Antibody Fv variants against a periplasmic protein from Enterobacterales

Target, a periplasmic protein from Enterobacterales: MKFPTIVLGLSSFIFSGMTLAAETTMQPEAITSALNLNKEQKSELIKLHASAEQCMNNIDAGKYQPKLFLEMIKKGQVDDAVFTQQITIQNELHTQAAHCRITYYTSISNMLTKAQKQKLLEMYQKGQ

Starting Fv, numbered sequentially along each chain: VH: QITLKESGPTLVKPTQTLTLTCTVSGFKVAFWAMHWIRQPPGKALEWLGVILEFDDTAYNAAFMSRLTITKDNSKNQVVLTMNNMDPVDTATYYCARAALGSLLIAYWGQGTLVTVSS VL: DIQMTQSPSSLSASVGDRVTITCKASQDISNALAWYQQKPGKAPKLLIYDAKILETGVPDRFSGSGYGTDFTFTISSLQPEDIATYFCQQYYSLPFTFGQGTKLEIK

Modelled complex:
């Protein structure tokens, strides 16, 4: 996978009819196998993955109401105040989610040996 | 800890619109890819579509003209809407959550039966 | 669309037996194959992804192998709790597609 995809999440721009399959799915068991992680590294990876899920779950998306954009289209009228409010909320949510992801991947990198980091970089380039 | 539950079971008449709600616990739907899959009686599972963060969607072309998937972040729900139902659409319908940063289907609901008959 | 042909459609075996289920893709899907278990009245459960990687918490009597078009799922020593329907799924390209399932029963 390209670096922006992992950090910024999946979007319709990168989803333009192409496959998203990679040789290694970036999940704990696949990472453990691909990088030959030891037991301590695997235990830490599982904790980091759980922390990443908690990070995502702490984001409060309740004020984001994308249906309001559709209502503007149906009416043929832009409500500038509602548009600005909803875009600001979306940008804040995107930033929080991206921060969760980059924190997860940098924490994984910090527990790797130099050889394992090089292998991880090769996996990124191959998934391009 | 992660659970997904589809609304229903549902009986729908031909030509009517199906609406299914997937209510989840253990995670927030906003930033997870959420799939809908169905299984007609005696047939293989069929993937219907997926909704990503910020409501980006991809649909199976076979259903695209009558299928809509949306999220309700405040209720922590994903909603399937399928127009112009036909008896061949009788199936068990599943919602599912993807793995982190992937479209791999990792967690499934137990499914809900949708029957389409006169 | 990529067709997934799964065999057998049903299988009966004794406790302790080695069980093998196959899945064939109509075109090369690399390693983008998952195996799921569904017990009666229960949600499907992910067992194996990337053709051979066991999901966390899945017993090691389950295994998967294959690459490209031909994939194999194995239970090395069948246990009574393994009664379920098993199905494969490709996630190489959209639409995602599934094998028709294998119903596994104990003799």
């Amino acid at each position: 996978m390209k670096f922006p995809t992992i950090v910024l999440g999946l979007s319709s721009f990168i989803f333009s009819g192409m496959t998203l399959a990679a040789e290694t799915t970036m999940q704990p068991e696949a990472i453990t196998s691909a990088l030959n992680l030891n037991k301590e590294q695997k235990s830490e990876l599982i904790k980091l993955h759980a922390s990443a899920e908690q990070c995502m779950n702490n984001i409060d998306a309740g004020k984001y109401q994308p249906k309001l954009f559709l209502e503007m289209i149906k009416k043929g009228q832009v409500d500038d105040a509602v548009f600005t409010q909803q875009i600001t909320i979306q940008n804040e949510l995107h930033t929080q989610a991206a921060h969760c992801r980059i924190t997860y991947y940098t924490s994984i990198s910090n527990m790797l040996t130099k050889a394992q980091k090089q292998k991880l970089l090769e996996m990124y380039q191959k998934g391009q | 800890q992660i659970t997904l539950k589809e609304s229903g079971p549902t009986l729908v008449k031909p030509t009517q619109t199906l609406t299914l709600t997937c209510t989840v616990s253990g995670f927030k739907v906003a930033f997870w890819a959420m799939h809908w899959i169905r299984q007609p009686p005696g047939k293989a599972l069929e993937w219907l579509g997926v909704i990503l963060e910020f409501d980006d969607t991809a649909y199976n072309a076979a259903f695209m003209s009558r299928l809509t998937i949306t999220k309700d972040n405040s209720k922590n729900q994903v909603v399937l809407t399928m127009n112009n139902m036909d008896p061949v659409d009788t199936a068990t319908y599943y919602c599912a959550r993807a793995a982190l940063g992937s479209l791999l289907i990792a967690y499934w609901g137990q499914g809900t039966l949708v029957t389409v008959s006169s | 669309d990529i067709q997934m042909t799964q065999s057998p459609s049903s299988l009966s075996a004794s406790v302790g037996d080695r069980v093998t289920i196959t899945c064939k893709a109509s075109q090369d899907i690399s390693n983008a194959l998952a195996w799921y278990q569904q017990k009666p009245g229960k949600a499907p459960k992910l067992l194996i992804y990337d053709a051979k990687i066991l999901e966390t918490g899945v017993p090691d009597r389950f295994s998967g192998s294959g690459y490209g078009t031909d994939f194999t799922f194995t239970i090395s020593s069948l246990q009574p709790e393994d009664i379920a329907t098993y199905f494969c799924q490709q996630y190489y390209s959209l639409p995602f597609t599934f094998g028709q399932g294998t119903k596994l029963e104990i003799k």

Every structure and binding outcome here was computed, and nothing was measured.

The first candidate changed VL leucine 94 to tyrosine, in CDR-L3, and predicted affinity fell. Leu94 had made no consistent contact with the target, and the tyrosine variant could not be placed reliably, so the contacts did not explain the loss. The starting Fv remained the parent.

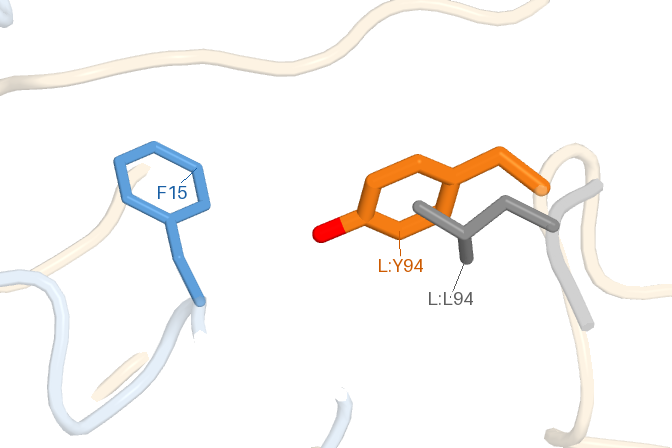
VL leucine 94 to tyrosine with target Phe15, showing the old side chain in gray, the new one in orange and the target in blue. Only one of the repeated predictions is pictured each time, with dashes for its possible hydrogen bonds; the text goes by what most predictions agree on, which may be fewer bonds.

Pairing VH phenylalanine 31 to methionine with VH leucine 100 to proline made the modelled interaction much weaker. In CDR-H1, Phe31 had rested on a hydrophobic patch of target Met56, Ile59, Leu93 and Ala97. In CDR-H3, Leu100 had touched target Tyr104 and hydrogen bonded through its backbone to target Gln27. Proline lacks an amide hydrogen and restricts the backbone, so it may have disrupted that loop, but the binding pose was uncertain and neither mutation was isolated. The pair was dropped.

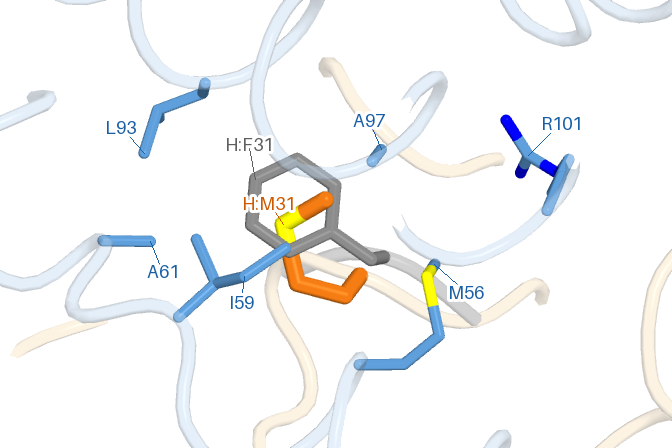
VH phenylalanine 31 to methionine, with target residues including Met56, Ile59, Leu93 and Ala97.

VH glutamate 53 to glutamine, together with VH arginine 97 to tyrosine, was predicted to impair binding severely. The parent had a salt bridge from Glu53 in CDR-H2 to target Arg101, and another from Arg97 in CDR-H3 to the target's own Glu53. Both replacements were neutral, making lost charge pairing a plausible cause, although no dependable pose emerged to confirm it. The parent stayed.

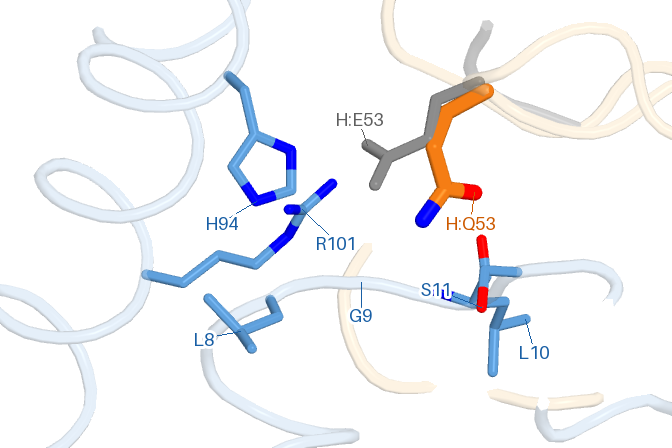
VH glutamate 53 to glutamine, overlaid on the parent's pose, with target Leu8 through Ser11, His94 and Arg101.

With VH glutamate 53 to arginine and VH phenylalanine 54 to tyrosine, both in CDR-H2, predicted affinity fell steeply. Arginine put a positive charge where the binder had paired with target Arg101. Tyrosine added a hydroxyl to a ring nestled among target Tyr64, Gln90, Leu93 and His94. Repulsion or crowding could have contributed, but the modelled complex was too uncertain to tell. Neither mutation was kept.

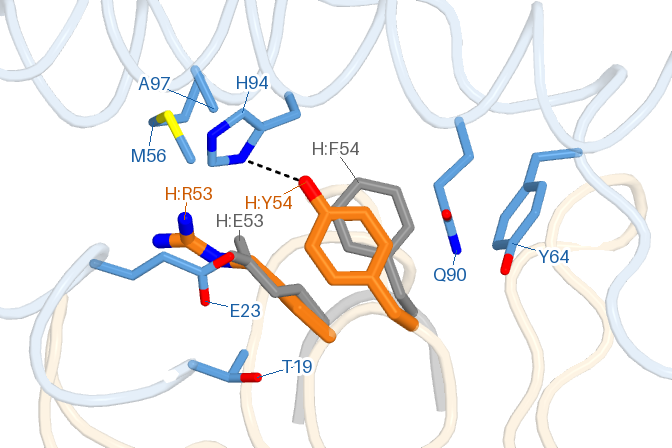
VH glutamate 53 to arginine and phenylalanine 54 to tyrosine, with target residues including Tyr64, Gln90 and His94.

The next candidate combined VL tyrosine 49 to methionine with VL threonine 56 to tyrosine, and the modelled interaction held steady. Framework residue Tyr49 had lain against target Thr25, Gln27 and Ala30, hydrogen bonding to the Ala30 backbone, whereas methionine retained only Gln27. In CDR-L2, Thr56 had touched and hydrogen bonded to target Glu29. Tyrosine bonded to that residue through its backbone and reached target Ile46. Gains may have offset losses, and the parent was retained.

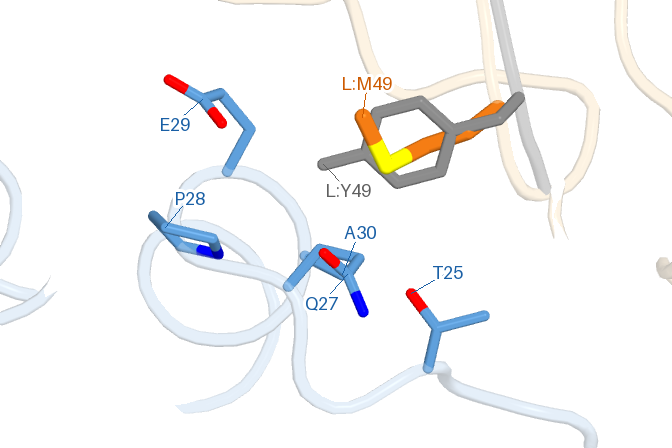
VL tyrosine 49 to methionine, with target Thr25 and Gln27 through Ala30.

Changing VH leucine 103 to methionine, in CDR-H3, left predicted affinity about level. Leucine had leaned on target Leu10 and Phe15, while methionine found no lasting partner, suggesting that this hydrophobic contact contributed little. The mutation was not carried forward.

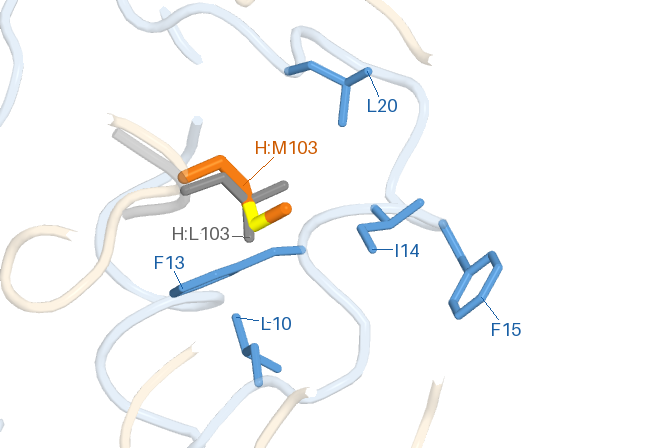
VH leucine 103 to methionine, with target Leu10, Phe13, Ile14, Phe15 and Leu20.

VL glutamate 55 to arginine, in CDR-L2, made the modelled interaction much stronger. Both side chains only grazed target Glu29, so the likely benefit was replacing repulsion between two acids with a longer-range attraction. Nearby, VL Tyr49 gained a hydrogen bond to target Glu29 and a contact with target Thr24. VH Ser102 bonded to the backbone of target Glu23 as VL Asn31 let go of that residue, and VH Ala99 eased away from target Gln27. This candidate became the parent.

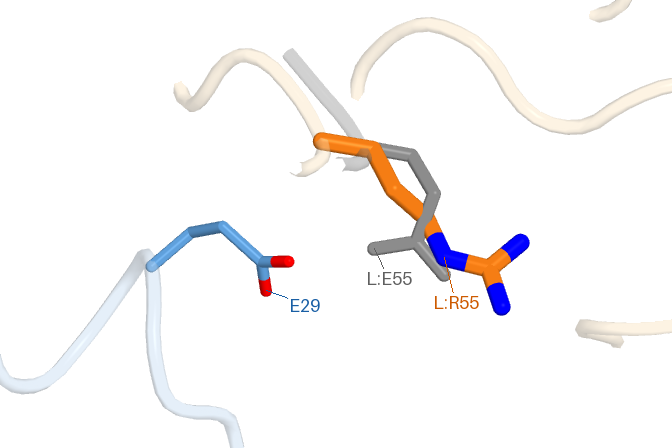
VL glutamate 55 to arginine, with target Glu29.

On that background, VH phenylalanine 31 to methionine plus VL tyrosine 91 to aspartate was predicted to improve binding. Met31 kept target Met56 and Ile59 but gave up Leu93 and Ala97. In CDR-L3, Asp91 lost the packing and backbone hydrogen bond that tyrosine had made with target Ala22. The pose shifted, and VH Leu52 left target Leu10. These losses did not explain the gain, and neither mutation could be credited alone. Both entered the new parent. Methionine's acceptability here also cast suspicion on the proline it had accompanied earlier.

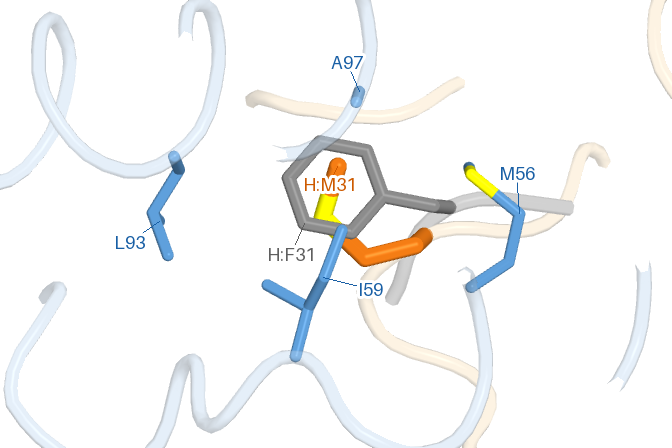
VH phenylalanine 31 to methionine, with target Met56, Ile59, Leu93 and Ala97.

When VH phenylalanine 54 to arginine was combined with VL phenylalanine 96 to tyrosine, predicted affinity fell sharply. Arg54 touched and hydrogen bonded to target His94 but lost the ring's contacts with target Tyr64, Gln90 and Leu93. The Fv also moved, separating VH Leu100 from target Met26. VL position 96, in CDR-L3, had no stable target contact either way, so the lost aromatic packing was the likelier cause. The pair was discarded.

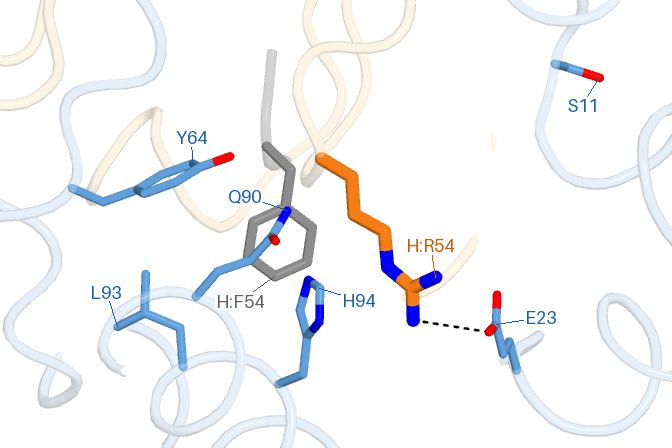
VH phenylalanine 54 to arginine, with target residues including Tyr64, Gln90, Leu93 and His94.

VL asparagine 31 to tryptophan made little difference to predicted binding. This CDR-L1 position no longer engaged the target in the parent, and even the large indole found nothing to settle against. Asparagine stayed.

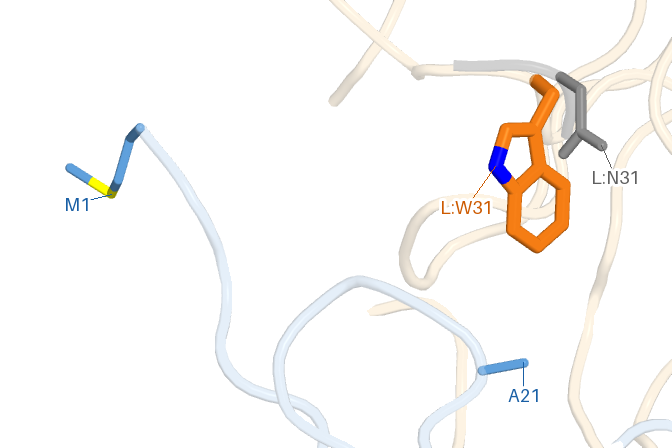
VL asparagine 31 to tryptophan, with target Met1 and Ala21.

After VH alanine 99 to serine, in CDR-H3, the modelled interaction was about as strong as before. The hydroxyl turned a glancing contact with target Gln27 into a hydrogen bond, while VL Tyr49 lost its packing against target Ala30. The new bond may only have repaid the cost of displacing water. The parent was unchanged.

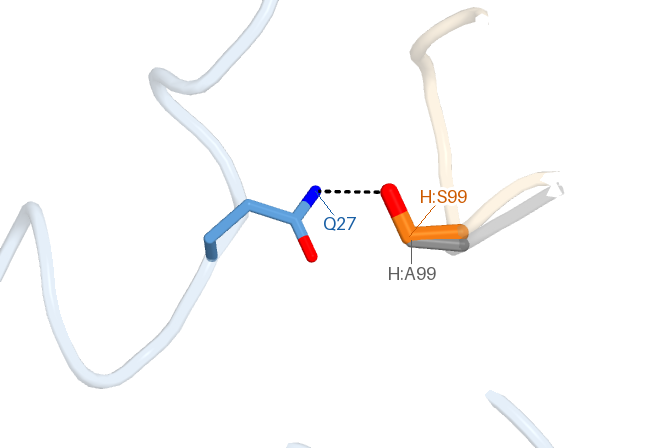
VH alanine 99 to serine, with target Gln27.

With VL serine 93 to asparagine, in CDR-L3, predicted affinity hardly moved. Serine had no regular partner, whereas asparagine reached target Pro4. A small contact so near the chain's end probably offered little, and the mutation was set aside.

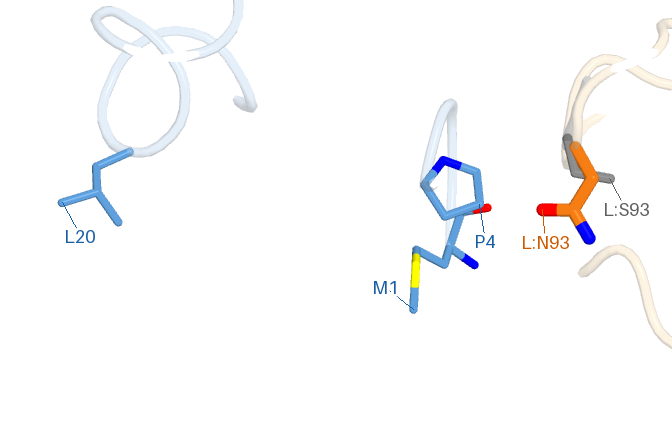
VL serine 93 to asparagine, with target Met1, Pro4 and Leu20.

Two CDR-H3 mutations, VH leucine 100 to threonine and VH leucine 104 to tyrosine, were together predicted to impair binding greatly. Thr100 kept the contact with target Met26 and the backbone bond to target Gln27, but traded packing against target Ala52 for a hydrogen bond to target Glu53. Leu104 had only brushed target Gln27, while tyrosine lay against target Thr24, and the pose shifted. Reduced hydrophobic packing at 100 or extra bulk at 104 could have been responsible. Both leucines were retained.

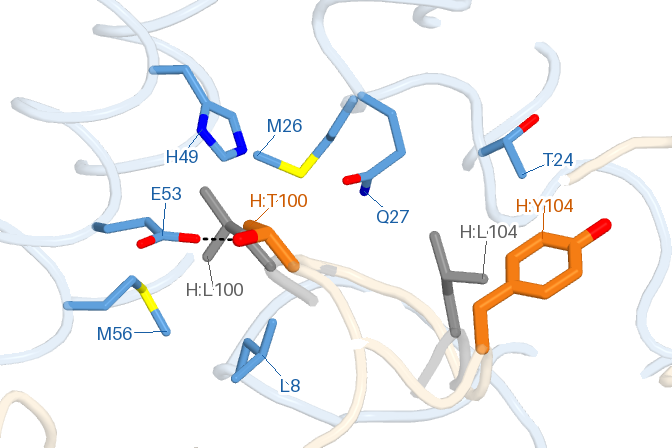
VH leucine 100 to threonine and leucine 104 to tyrosine, with target residues including Thr24, Met26, Gln27 and Glu53.

Mutating VL threonine 56 to asparagine was neutral for predicted affinity. Asparagine preserved the hydrogen bonds and packing with target Glu29 and added target Ile46. The pose moved, and VL Asp91 gained a backbone hydrogen bond with target Ala22. Threonine, asparagine and the earlier tyrosine could all bond to target Glu29 through their backbone, which may explain the tolerance here. The parent kept threonine.

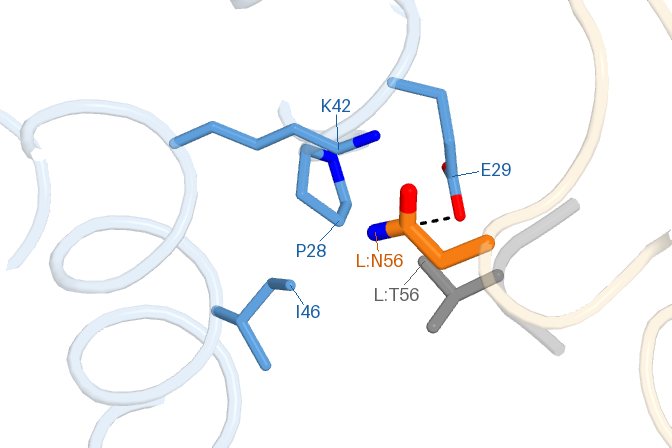
VL threonine 56 to asparagine, with target Pro28, Glu29, Lys42 and Ile46.

VH arginine 97 to tyrosine, this time alone, made the modelled interaction far weaker. The salt bridge to target Glu53 gave way to a marginal contact, and VH Leu100 exchanged target Met26 for Met56. New hydrogen bonds from VH Lys28 to target Asn57 and VH Asp56 to target Ser12 apparently could not compensate. The result pointed to the charge pair as an anchor, and arginine stayed.

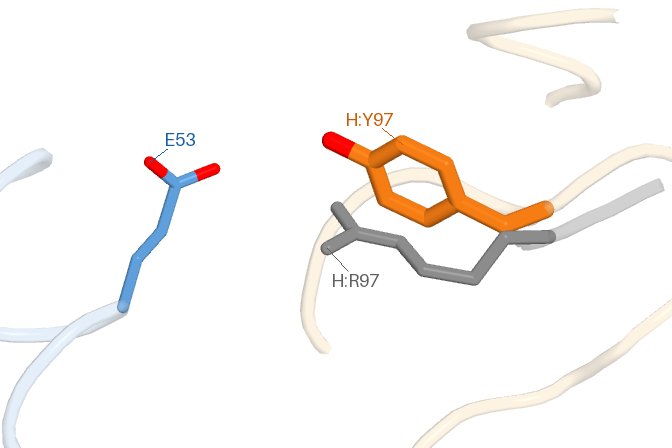
VH arginine 97 to tyrosine, with target Glu53.

The best design overall carried VL glutamate 55 to arginine, VH phenylalanine 31 to methionine and VL tyrosine 91 to aspartate. Its predicted affinity was far above that of the starting Fv, and its interface was modelled with confidence.

Final Fv: VH: QITLKESGPTLVKPTQTLTLTCTVSGFKVAMWAMHWIRQPPGKALEWLGVILEFDDTAYNAAFMSRLTITKDNSKNQVVLTMNNMDPVDTATYYCARAALGSLLIAYWGQGTLVTVSS VL: DIQMTQSPSSLSASVGDRVTITCKASQDISNALAWYQQKPGKAPKLLIYDAKILRTGVPDRFSGSGYGTDFTFTISSLQPEDIATYFCQQDYSLPFTFGQGTKLEIK

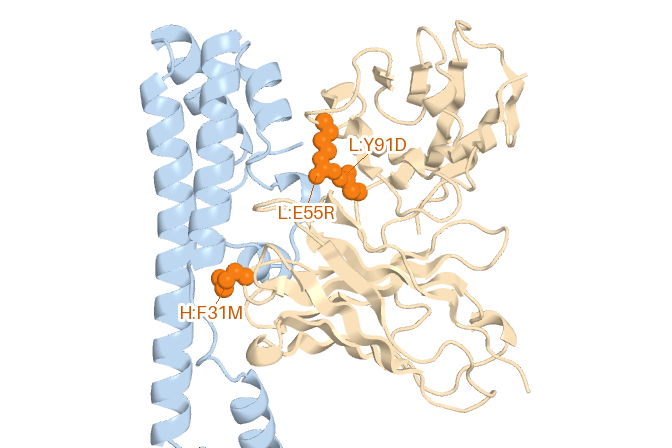
The whole final complex, with the target in pale blue, the Fv in pale orange and the mutated side chains as orange spheres.

Against this target, the predictions favored positive charge facing the acidic residues: VH Arg97 paired with target Glu53, and arginine in place of glutamate at VL 55, near target Glu29. They also favored hydrophobic side chains, with VH Phe54 among target Tyr64, Gln90, Leu93 and His94, VH Leu100 against target Met26 and Ala52, and VH Met31 beside Trp32 on target Met56, although this evidence came from paired mutations. VL Tyr49, Ile53 and Thr56 covered target Glu29 and Ala30, with some freedom at 49 and 56.

The clearest things to avoid, by these predictions, were losing the charge at VH 97 and placing an acid at VL 55. Less directly, they argued against replacing VH Glu53, adding polarity at VH 54, or putting proline or threonine at VH 100. Tyrosine at VL 94 was also disfavored, and extra contacts at the edges of the site brought no predicted gain.